User: Which surface of the bacterial deacylase YbaK does this 80-residue minibinder cover?

Target: MGAKALGVDEHEVIKTLVMEDERKAPLIILMHGDREVSTKNLARFLGVKTVHPCDPKIAEKYTGYKVGGTSPFGTKKTMPIYMEETIAALPRILINAGSRGLLAEMPPSELIRVLHPISVKVGVSP

Starting binder: MSDDLAEIALARKAAKAPPEGEPTPEERAYLGALASFFKPLRIYREDDDDEEDAEIVTETVTGTDPDGNENEAEFEYRRR

Predicted starting complex, target first:
Amino acid sequence: MGAKALGVDEHEVIKTLVMEDERKAPLIILMHGDREVSTKNLARFLGVKTVHPCDPKIAEKYTGYKVGGTSPFGTKKTMPIYMEETIAALPRILINAGSRGLLAEMPPSELIRVLHPISVKVGVSP
Amino acid sequence: MSDDLAEIALARKAAKAPPEGEPTPEERAYLGALASFFKPLRIYREDDDDEEDAEIVTETVTGTDPDGNENEAEFEYRRR
């Protein structure tokens, strides 16, 4: 993760994960770089049977971004966006800006203003 | 709001794969689109190779939001 090269706390680096439910309905979940997503808890929150990561080629088709450069901004397909609630409390975040190695630093309030994500609590320690 | 995100997607398509060195005109257009909508504090282009003598360059990128306000962000990259 580029955060180590920059000396930045991975908790402040935000992963953009493309997932789908059992009906192949896609969604985006924004998560701290040092946390994993509990797919059981996410499925329960969404009211669906299962949630799992999208196949990388499918995620590229939905987002228009290449693997390693996935950004939640300006995706080809409109998808609901969920965000781990603790992200909002960070003083700043780093999030991929649309190509491998390109990061944007911003306050979480800008992320929320632009994307209007739905808050969730599904992060777990690895 | 969706028009803003579509403009970013179009600017992204004009940008090539991450270039080394100075930003291309296409990359500058994309960075300007980012600065127009997100008001980022800084944008970084990382290099996987950590060269001690690589020059770190910081440029100001400017975007204009739909209300006519100018936004600035700093773009940091390595130049060999």
């Amino acid at each position: 993760m580029g955060a180590k090269a920059l000396g930045v706390d991975e908790h402040e680096v935000i992963k953009t994960l493309v997932m789908e439910d059992e009906r192949k309905a896609p969604l985006i979940i924004l998560m701290h770089g040092d946390r994993e997503v509990s797919t059981k808890n996410l499925a329960r929150f969404l009211g669906v049977k299962t949630v799992h990561p999208c196949d990388p080629k499918i995620a590229e088709k939905y987002t228009g971004y290449k693997v390693g450069g996935t950004s939640p901004f300006g995706t080809k397909k409109t998808m609901p966006i969920y965000m781990e609630e603790t992200i909002a409390a960070l003083p700043r975040i780093l999030i991929n800006a649309g190509s491998r190695g390109l990061l944007a630093e911003m306050p979480p309030s800008e992320l929320i203003r632009v994307l209007h994500p739905i808050s969730v609590k599904v992060g777990v320690s690895p | 709001m969706s028009d803003d995100l579509a403009e970013i997607a179009l600017a992204r398509k004009a940008a090539k794969a991450p270039p080394e060195g100075e930003p291309t005109p296409e990359e500058r257009a994309y960075l300007g689109a980012l600065a127009s909508f997100f008001k980022p504090l800084r944008i970084y282009r990382e290099d996987d190779d950590d060269e001690e003598d690589a020059e770190i360059v910081t440029e100001t990128v400017t975007g204009t939001d739909p209300d006519g306000n100018e936004n600035e962000a700093e773009f940091e990259y390595r130049r060999r």

Model: It covers the target's strand around L102 to M106, the loops bearing Y65, F73 and A97, and a helix carrying R113 and V114. The binder's first strand pairs with that strand, while two helices lie against the neighbouring surface. Every structure and binding effect here is a computed estimate, not a measurement.

User: With the starting binder as the reference, is M1D, L31F and F75Y together a gain, a loss or neutral?

Model: A predicted loss. Originally, M1 grazes the target's R113, V114 and H116, while L31 and F75 graze its L102. The candidate cannot be placed reliably, and no single edit can be blamed.

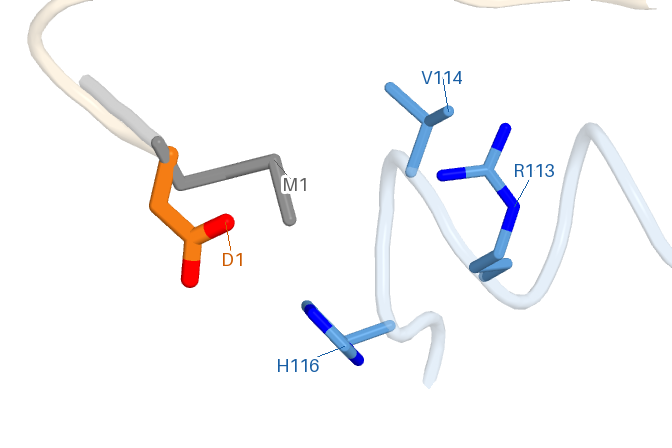
M1D near the target's R113, V114 and H116, with the old side chain gray, the new one orange and target residues blue. Only one of the repeated predictions is pictured each time, with dashes for its possible hydrogen bonds; some don't hold up in repeat predictions, and the text doesn't count them.

User: Does L31Q alone strengthen, weaken or preserve binding?

Model: Weakens it, by this estimate. L31, in the second helix, only brushes the target's L102, yet glutamine leaves the binding position uncertain. A nonpolar side chain may matter here, for the contact or the binder's own fold.

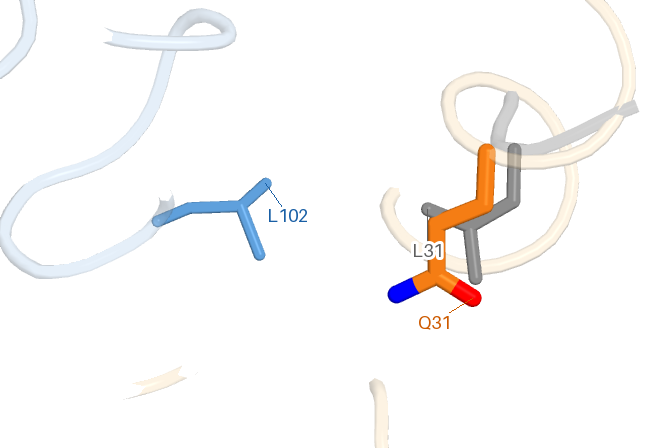
L31Q beside the target's L102.

User: Would F38R tighten or loosen the grip?

Model: Loosen it sharply, the prediction says. F38, just past the second helix, rests against the target's F73, M106 and V114. With arginine no dependable arrangement emerges, presumably because a charge suits that greasy patch poorly.

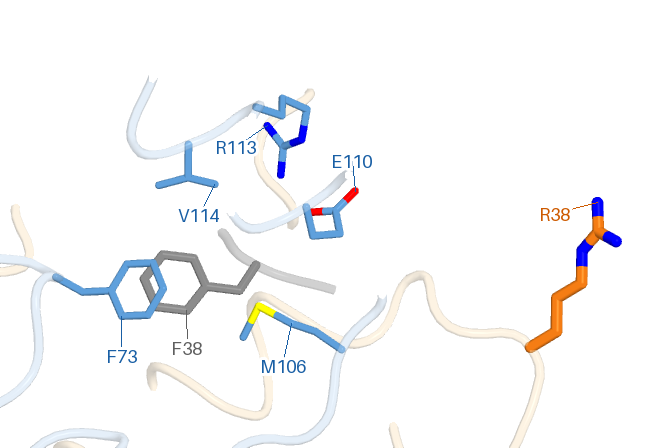
F38R laid onto the earlier design's pose, with the target's F73, M106, E110, R113 and V114.

User: If the reference acquires R12N, which way does binding move?

Model: Probably nowhere. R12, in the first helix, lies against the target's G64 and Y65 and hydrogen-bonds to the G64 backbone. Asparagine holds no lasting contact and the binder shifts, so those interactions seem dispensable. The reference keeps arginine.

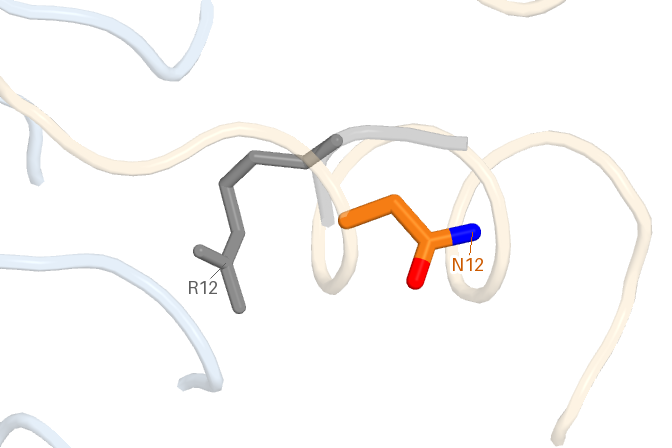
R12N, with the old binder laid onto the new pose and no target residue close enough to draw.

User: What would you anticipate from F38W?

Model: Essentially no predicted change. Tryptophan still meets the target's F73 and M106, trading V114 for I95, A97 and A104. Meanwhile the binder's A9 leaves the target's G74, and its K39 nears the like-charged R113. The patch apparently accepts either aromatic side chain, and F38 stays.

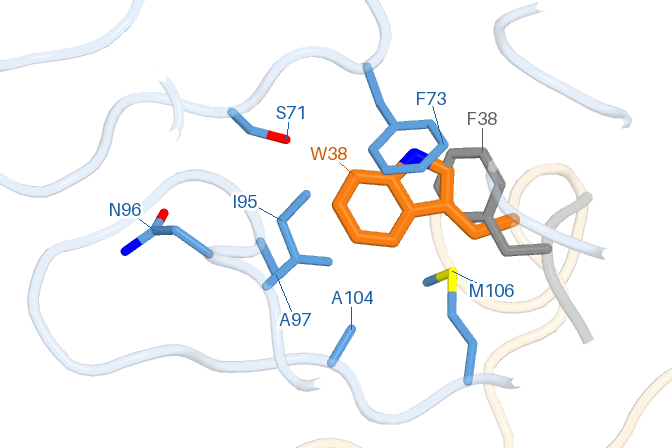
F38W among the target's F73, I95, A97, A104 and M106.

User: Would L34H with R42V destabilise the complex?

Model: Yes, likely severely. L34, in the second helix, skims the target's A97, and R42 pairs backbone to backbone with its E105. The candidate has no trustworthy placement. Histidine adds polarity and valine removes a charge, but their effects cannot be separated.

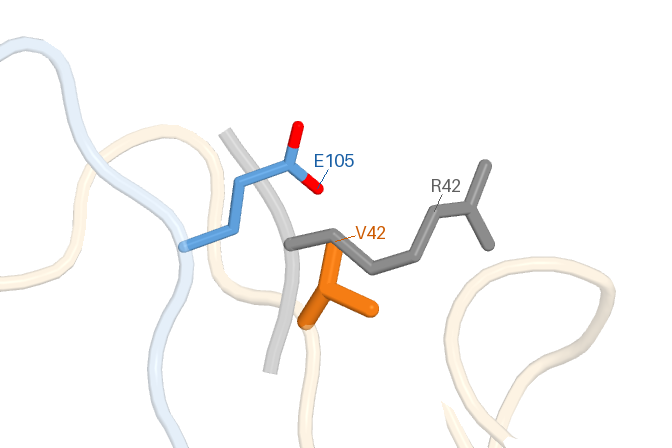
R42V beside the target's E105.

User: Gain, loss or neutral for A15L with P18E?

Model: A predicted gain. Neither loop position has a steady target contact beforehand. Now L15 rests on the target's G98, and E18 lies along its R100, forming a salt bridge. The binder's A17 also meets the target's K66 and bonds to the R100 backbone, while its P19 reaches S99. The pair seems to anchor an idle loop, and this candidate becomes the reference.

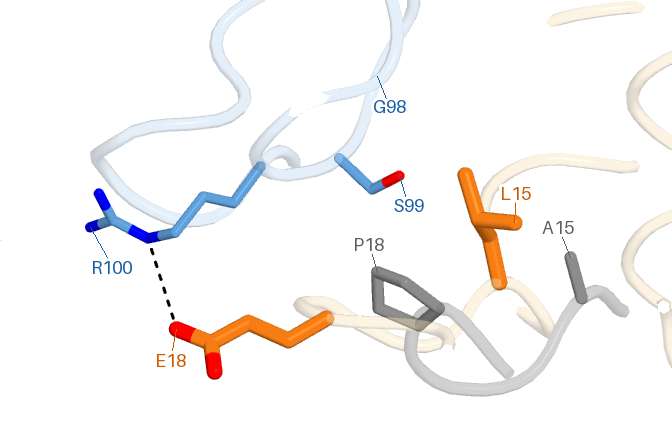
A15L and P18E beside the target's G98, S99 and R100.

User: What is your best estimate for L5Q?

Model: It strengthens binding, by this estimate. L5, in the first helix, leans on the target's F73 and V114. Glutamine instead settles against G74 and hydrogen-bonds to its backbone, which leucine's side chain cannot do. The binder's K16 also gains a backbone bond to the target's S99, though E46 leaves the target's G2. The new bonds plausibly outweigh the lost contacts, and Q5 is carried forward.

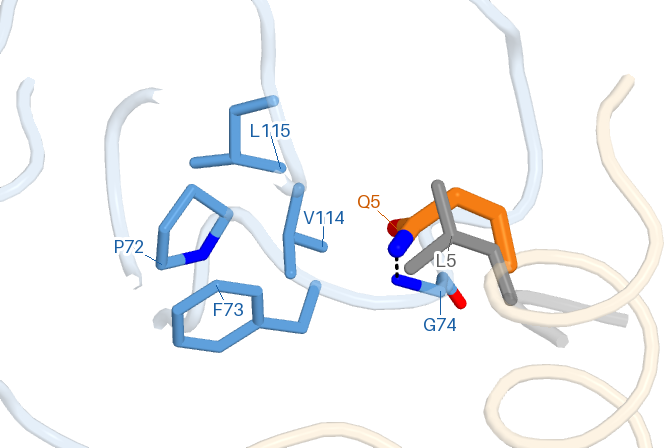
L5Q near the target's F73, G74 and V114.

User: Does R45K tighten or loosen the grip?

Model: It is predicted to loosen it. Both side chains at this strand position touch the target's L102. But the binder's A17 loses its backbone bond with the target's R100, and E18 no longer lies along that arginine, although E46 regains the target's G2. Keeping the positive charge is apparently insufficient, so R45 stays.

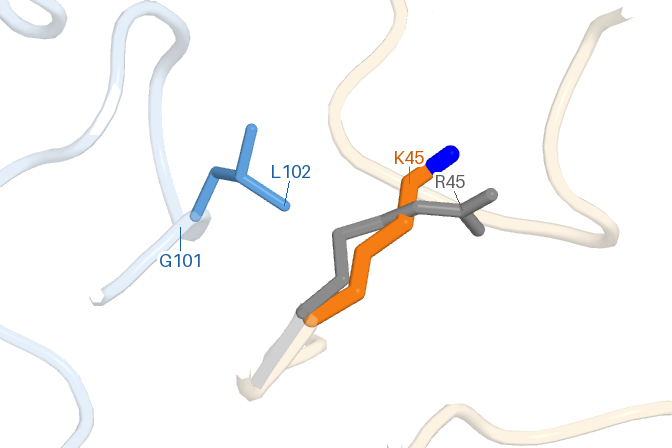
R45K beside the target's G101 and L102.

User: Which direction does Y30K take binding?

Model: Steeply downward, most likely. From the second helix, Y30 rests on the target's A97 and hydrogen-bonds to both that residue's backbone and Y65. With lysine, no reliable complex is found. A flexible, charged chain probably cannot replace a rigid ring with a well-placed hydroxyl.

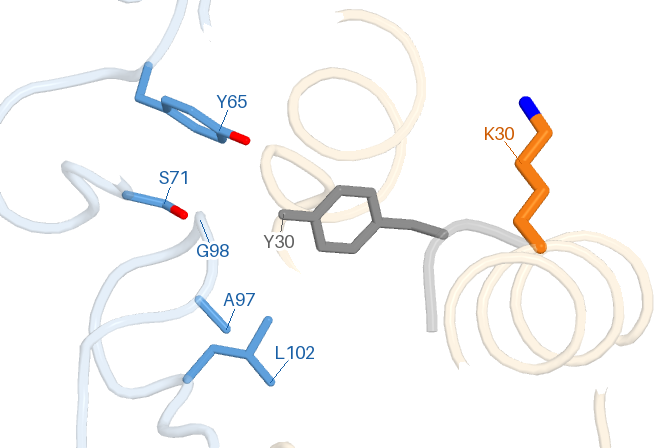
Y30K laid onto the earlier design's pose, with the target's Y65, A97 and L102.

User: What would you anticipate from Q5A, V61I and N71Y?

Model: A predicted decline. Alanine loses glutamine's hydrogen bond and only grazes the target's G74. Binder positions 61 and 71, in its other strands, have no steady target contact either way. The binder's A9, L15 and K16 lose contacts, F37 and F38 gain some, and K39 approaches the target's like-charged R113. Q5A is the natural suspect, but it is not isolated.

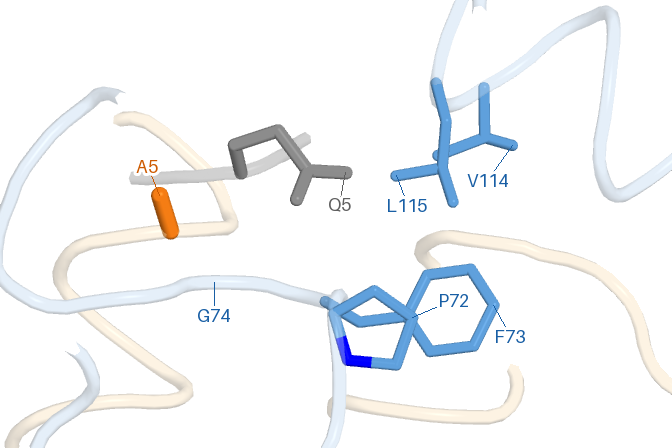
Q5A near the target's F73, G74 and V114.

User: Would K16P, P19A and P40D destabilise the complex?

Model: No, it is likely stabilised. P16 gives up K16's backbone bond to the target's S99, A19 drops P19's contact with that serine, and D40 touches the target's P107 as proline does. The binder's E18 also lies less closely along the target's R100. These contacts do not explain the improvement, but all three loop edits enter the reference.

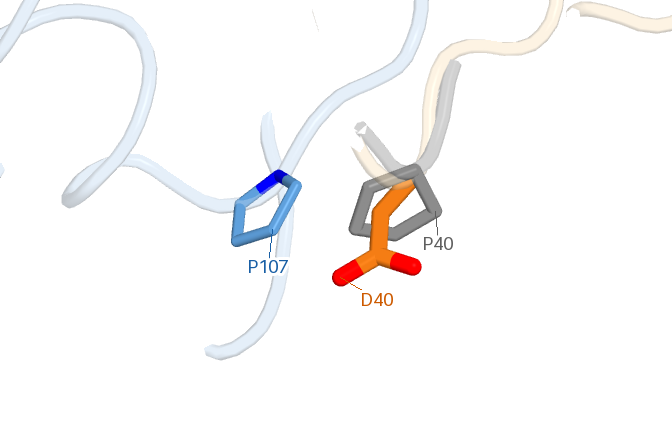
P40D beside the target's P107.

User: How would you label E27L, L31E and L41Y together?

Model: A large predicted loss. In the reference, E27 grazes the target's L102, L31 rests against it, and the strand residue L41 meets its A104. The candidate has no dependable placement. A charge at position 31 could be costly, echoing L31Q, though either other edit may contribute.

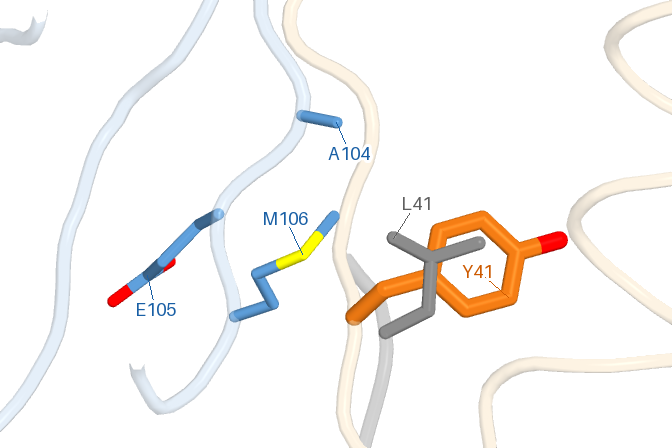
L41Y beside the target's A104, E105 and M106.

User: Does E18D with F75K strengthen, weaken or preserve binding?

Model: Weakens it greatly, by this estimate. E18 forms the salt bridge with the target's R100, and F75 brushes its L102. Afterwards, where the binder sits is unclear. Aspartate may be too short, or lysine may disturb the binder's fold; the pair cannot tell us which.

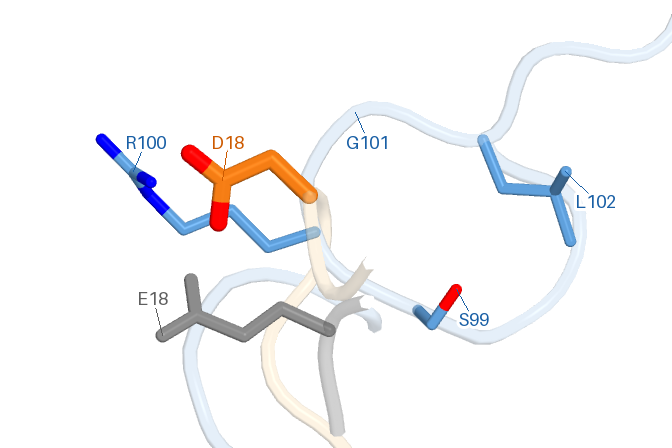
E18D laid onto the earlier design's pose, with the target's S99, R100, G101 and L102.

User: Tighter or looser with R42F?

Model: Looser, as modelled. The backbone bond to the target's E105 survives. However, the binder's L31 and R45 leave the target's L102, while F75 moves onto it and E18 settles against the target's R100. Arginine's charge may suit the acidic neighbour, although no salt bridge is seen.

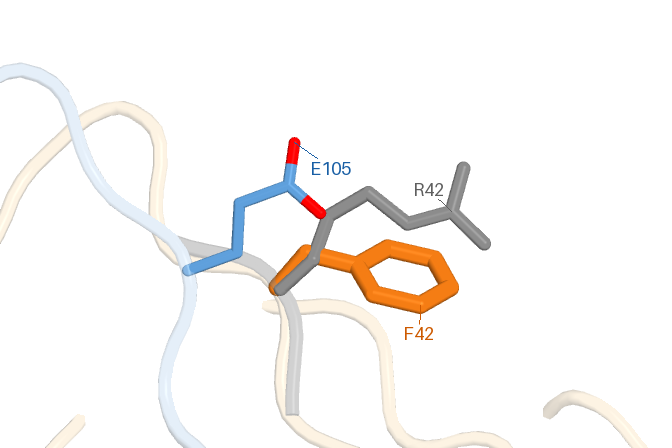
R42F beside the target's E105.

User: Where does binding move with R45V?

Model: Downward, most likely. Arginine lies against the target's L102, whereas valine only skims G101 and L102. The binder's L31 also loses that leucine, and L41 loses the target's A104, despite new contacts from binder residues P16, E18 and A19. Since lysine also falls short, arginine's particular reach and shape may matter.

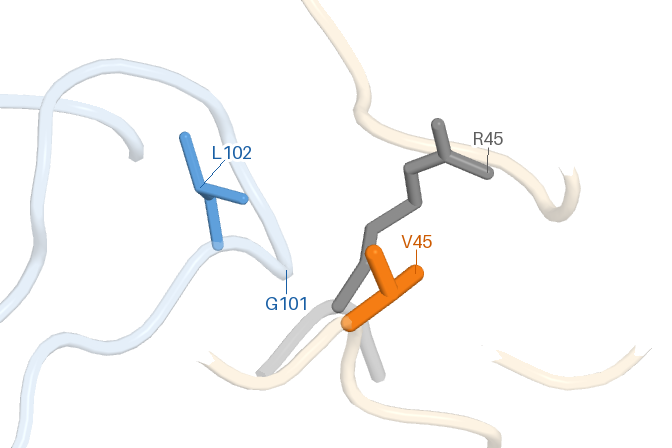
R45V beside the target's G101 and L102.

User: What would you anticipate from I43V?

Model: A predicted decline. The smaller strand residue still touches the target's L102, but the binder's L31 and R45 lose it, and L41 leaves the target's A104. Gains by the binder's P16, E18 and F75 do not compensate. Isoleucine's extra carbon may help hold this cluster together.

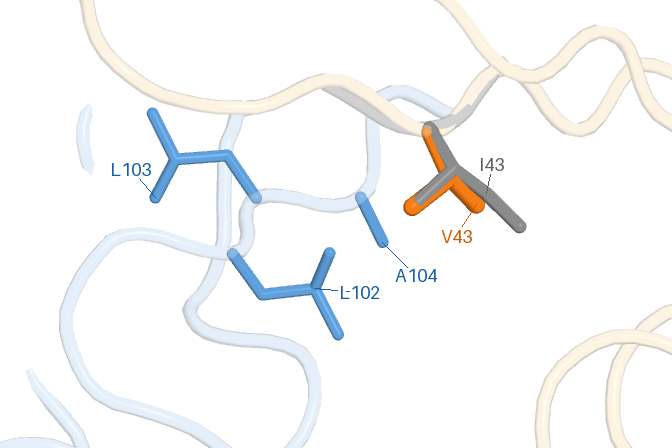
I43V beside the target's L102, L103 and A104.

User: Would F37A destabilise the complex?

Model: No, it is likely stabilised. This residue in the second helix bonds to the target's R113 through its backbone, which alanine preserves. The binder's L34 now reaches the target's F73, so removing the ring may allow a closer fit. The edit is kept.

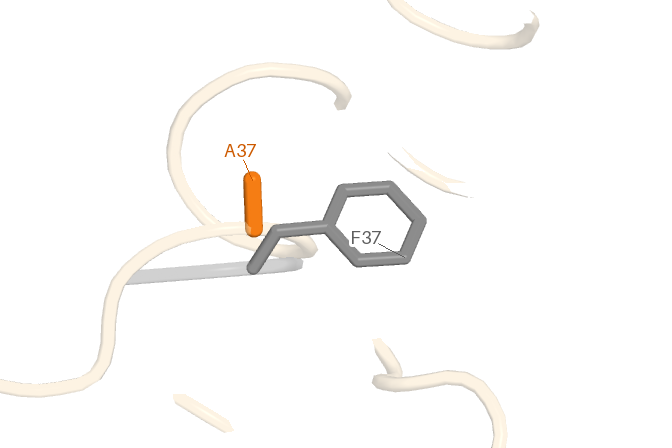
F37A, with no target residue close enough to draw.

User: Which design comes out best overall?

Model: The one carrying L5Q, A15L, K16P, P18E, P19A, F37A and P40D. It is predicted to bind far better than the start, with a confidently modelled interface.

Final binder: MSDDQAEIALARKALPAEAEGEPTPEERAYLGALASAFKDLRIYREDDDDEEDAEIVTETVTGTDPDGNENEAEFEYRRR

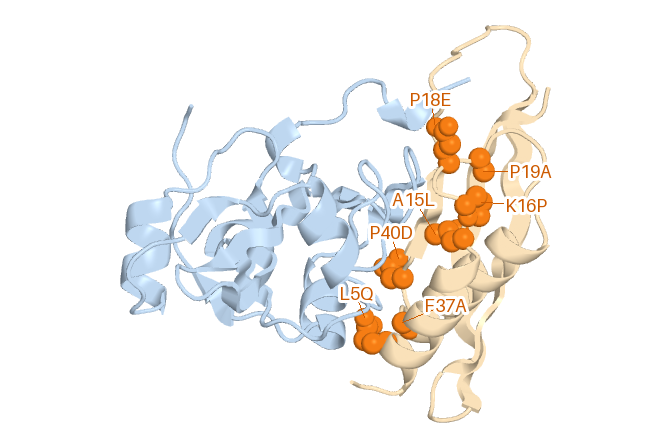
The whole final complex, with the target pale blue, the binder pale orange and side chains that differ from the start as orange spheres.

User: What does this target want from a binder?

Model: The predictions favor a binder strand whose R42, Y44 and E46 pair with the backbone of the target's E105, L103 and G101. Around the target's L102, they favor leucine at binder position 31, isoleucine at 43 and arginine at 45. They also favor an aromatic residue at 38 against the target's F73 and M106, and tyrosine at 30 bonding to its Y65 and A97.

At the edges, the preferred binder has glutamine at 5 for the target's G74 backbone, leucine at 15 together with glutamate at 18 for its G98 to R100 loop, and a small side chain at 37. The contacts of the binder's R12 appear optional.

The edits to avoid, by these predictions, are a positive charge at 30 or 38, a polar residue at 31, phenylalanine at 42, and shorter side chains at 43 or 45, even chemically similar ones.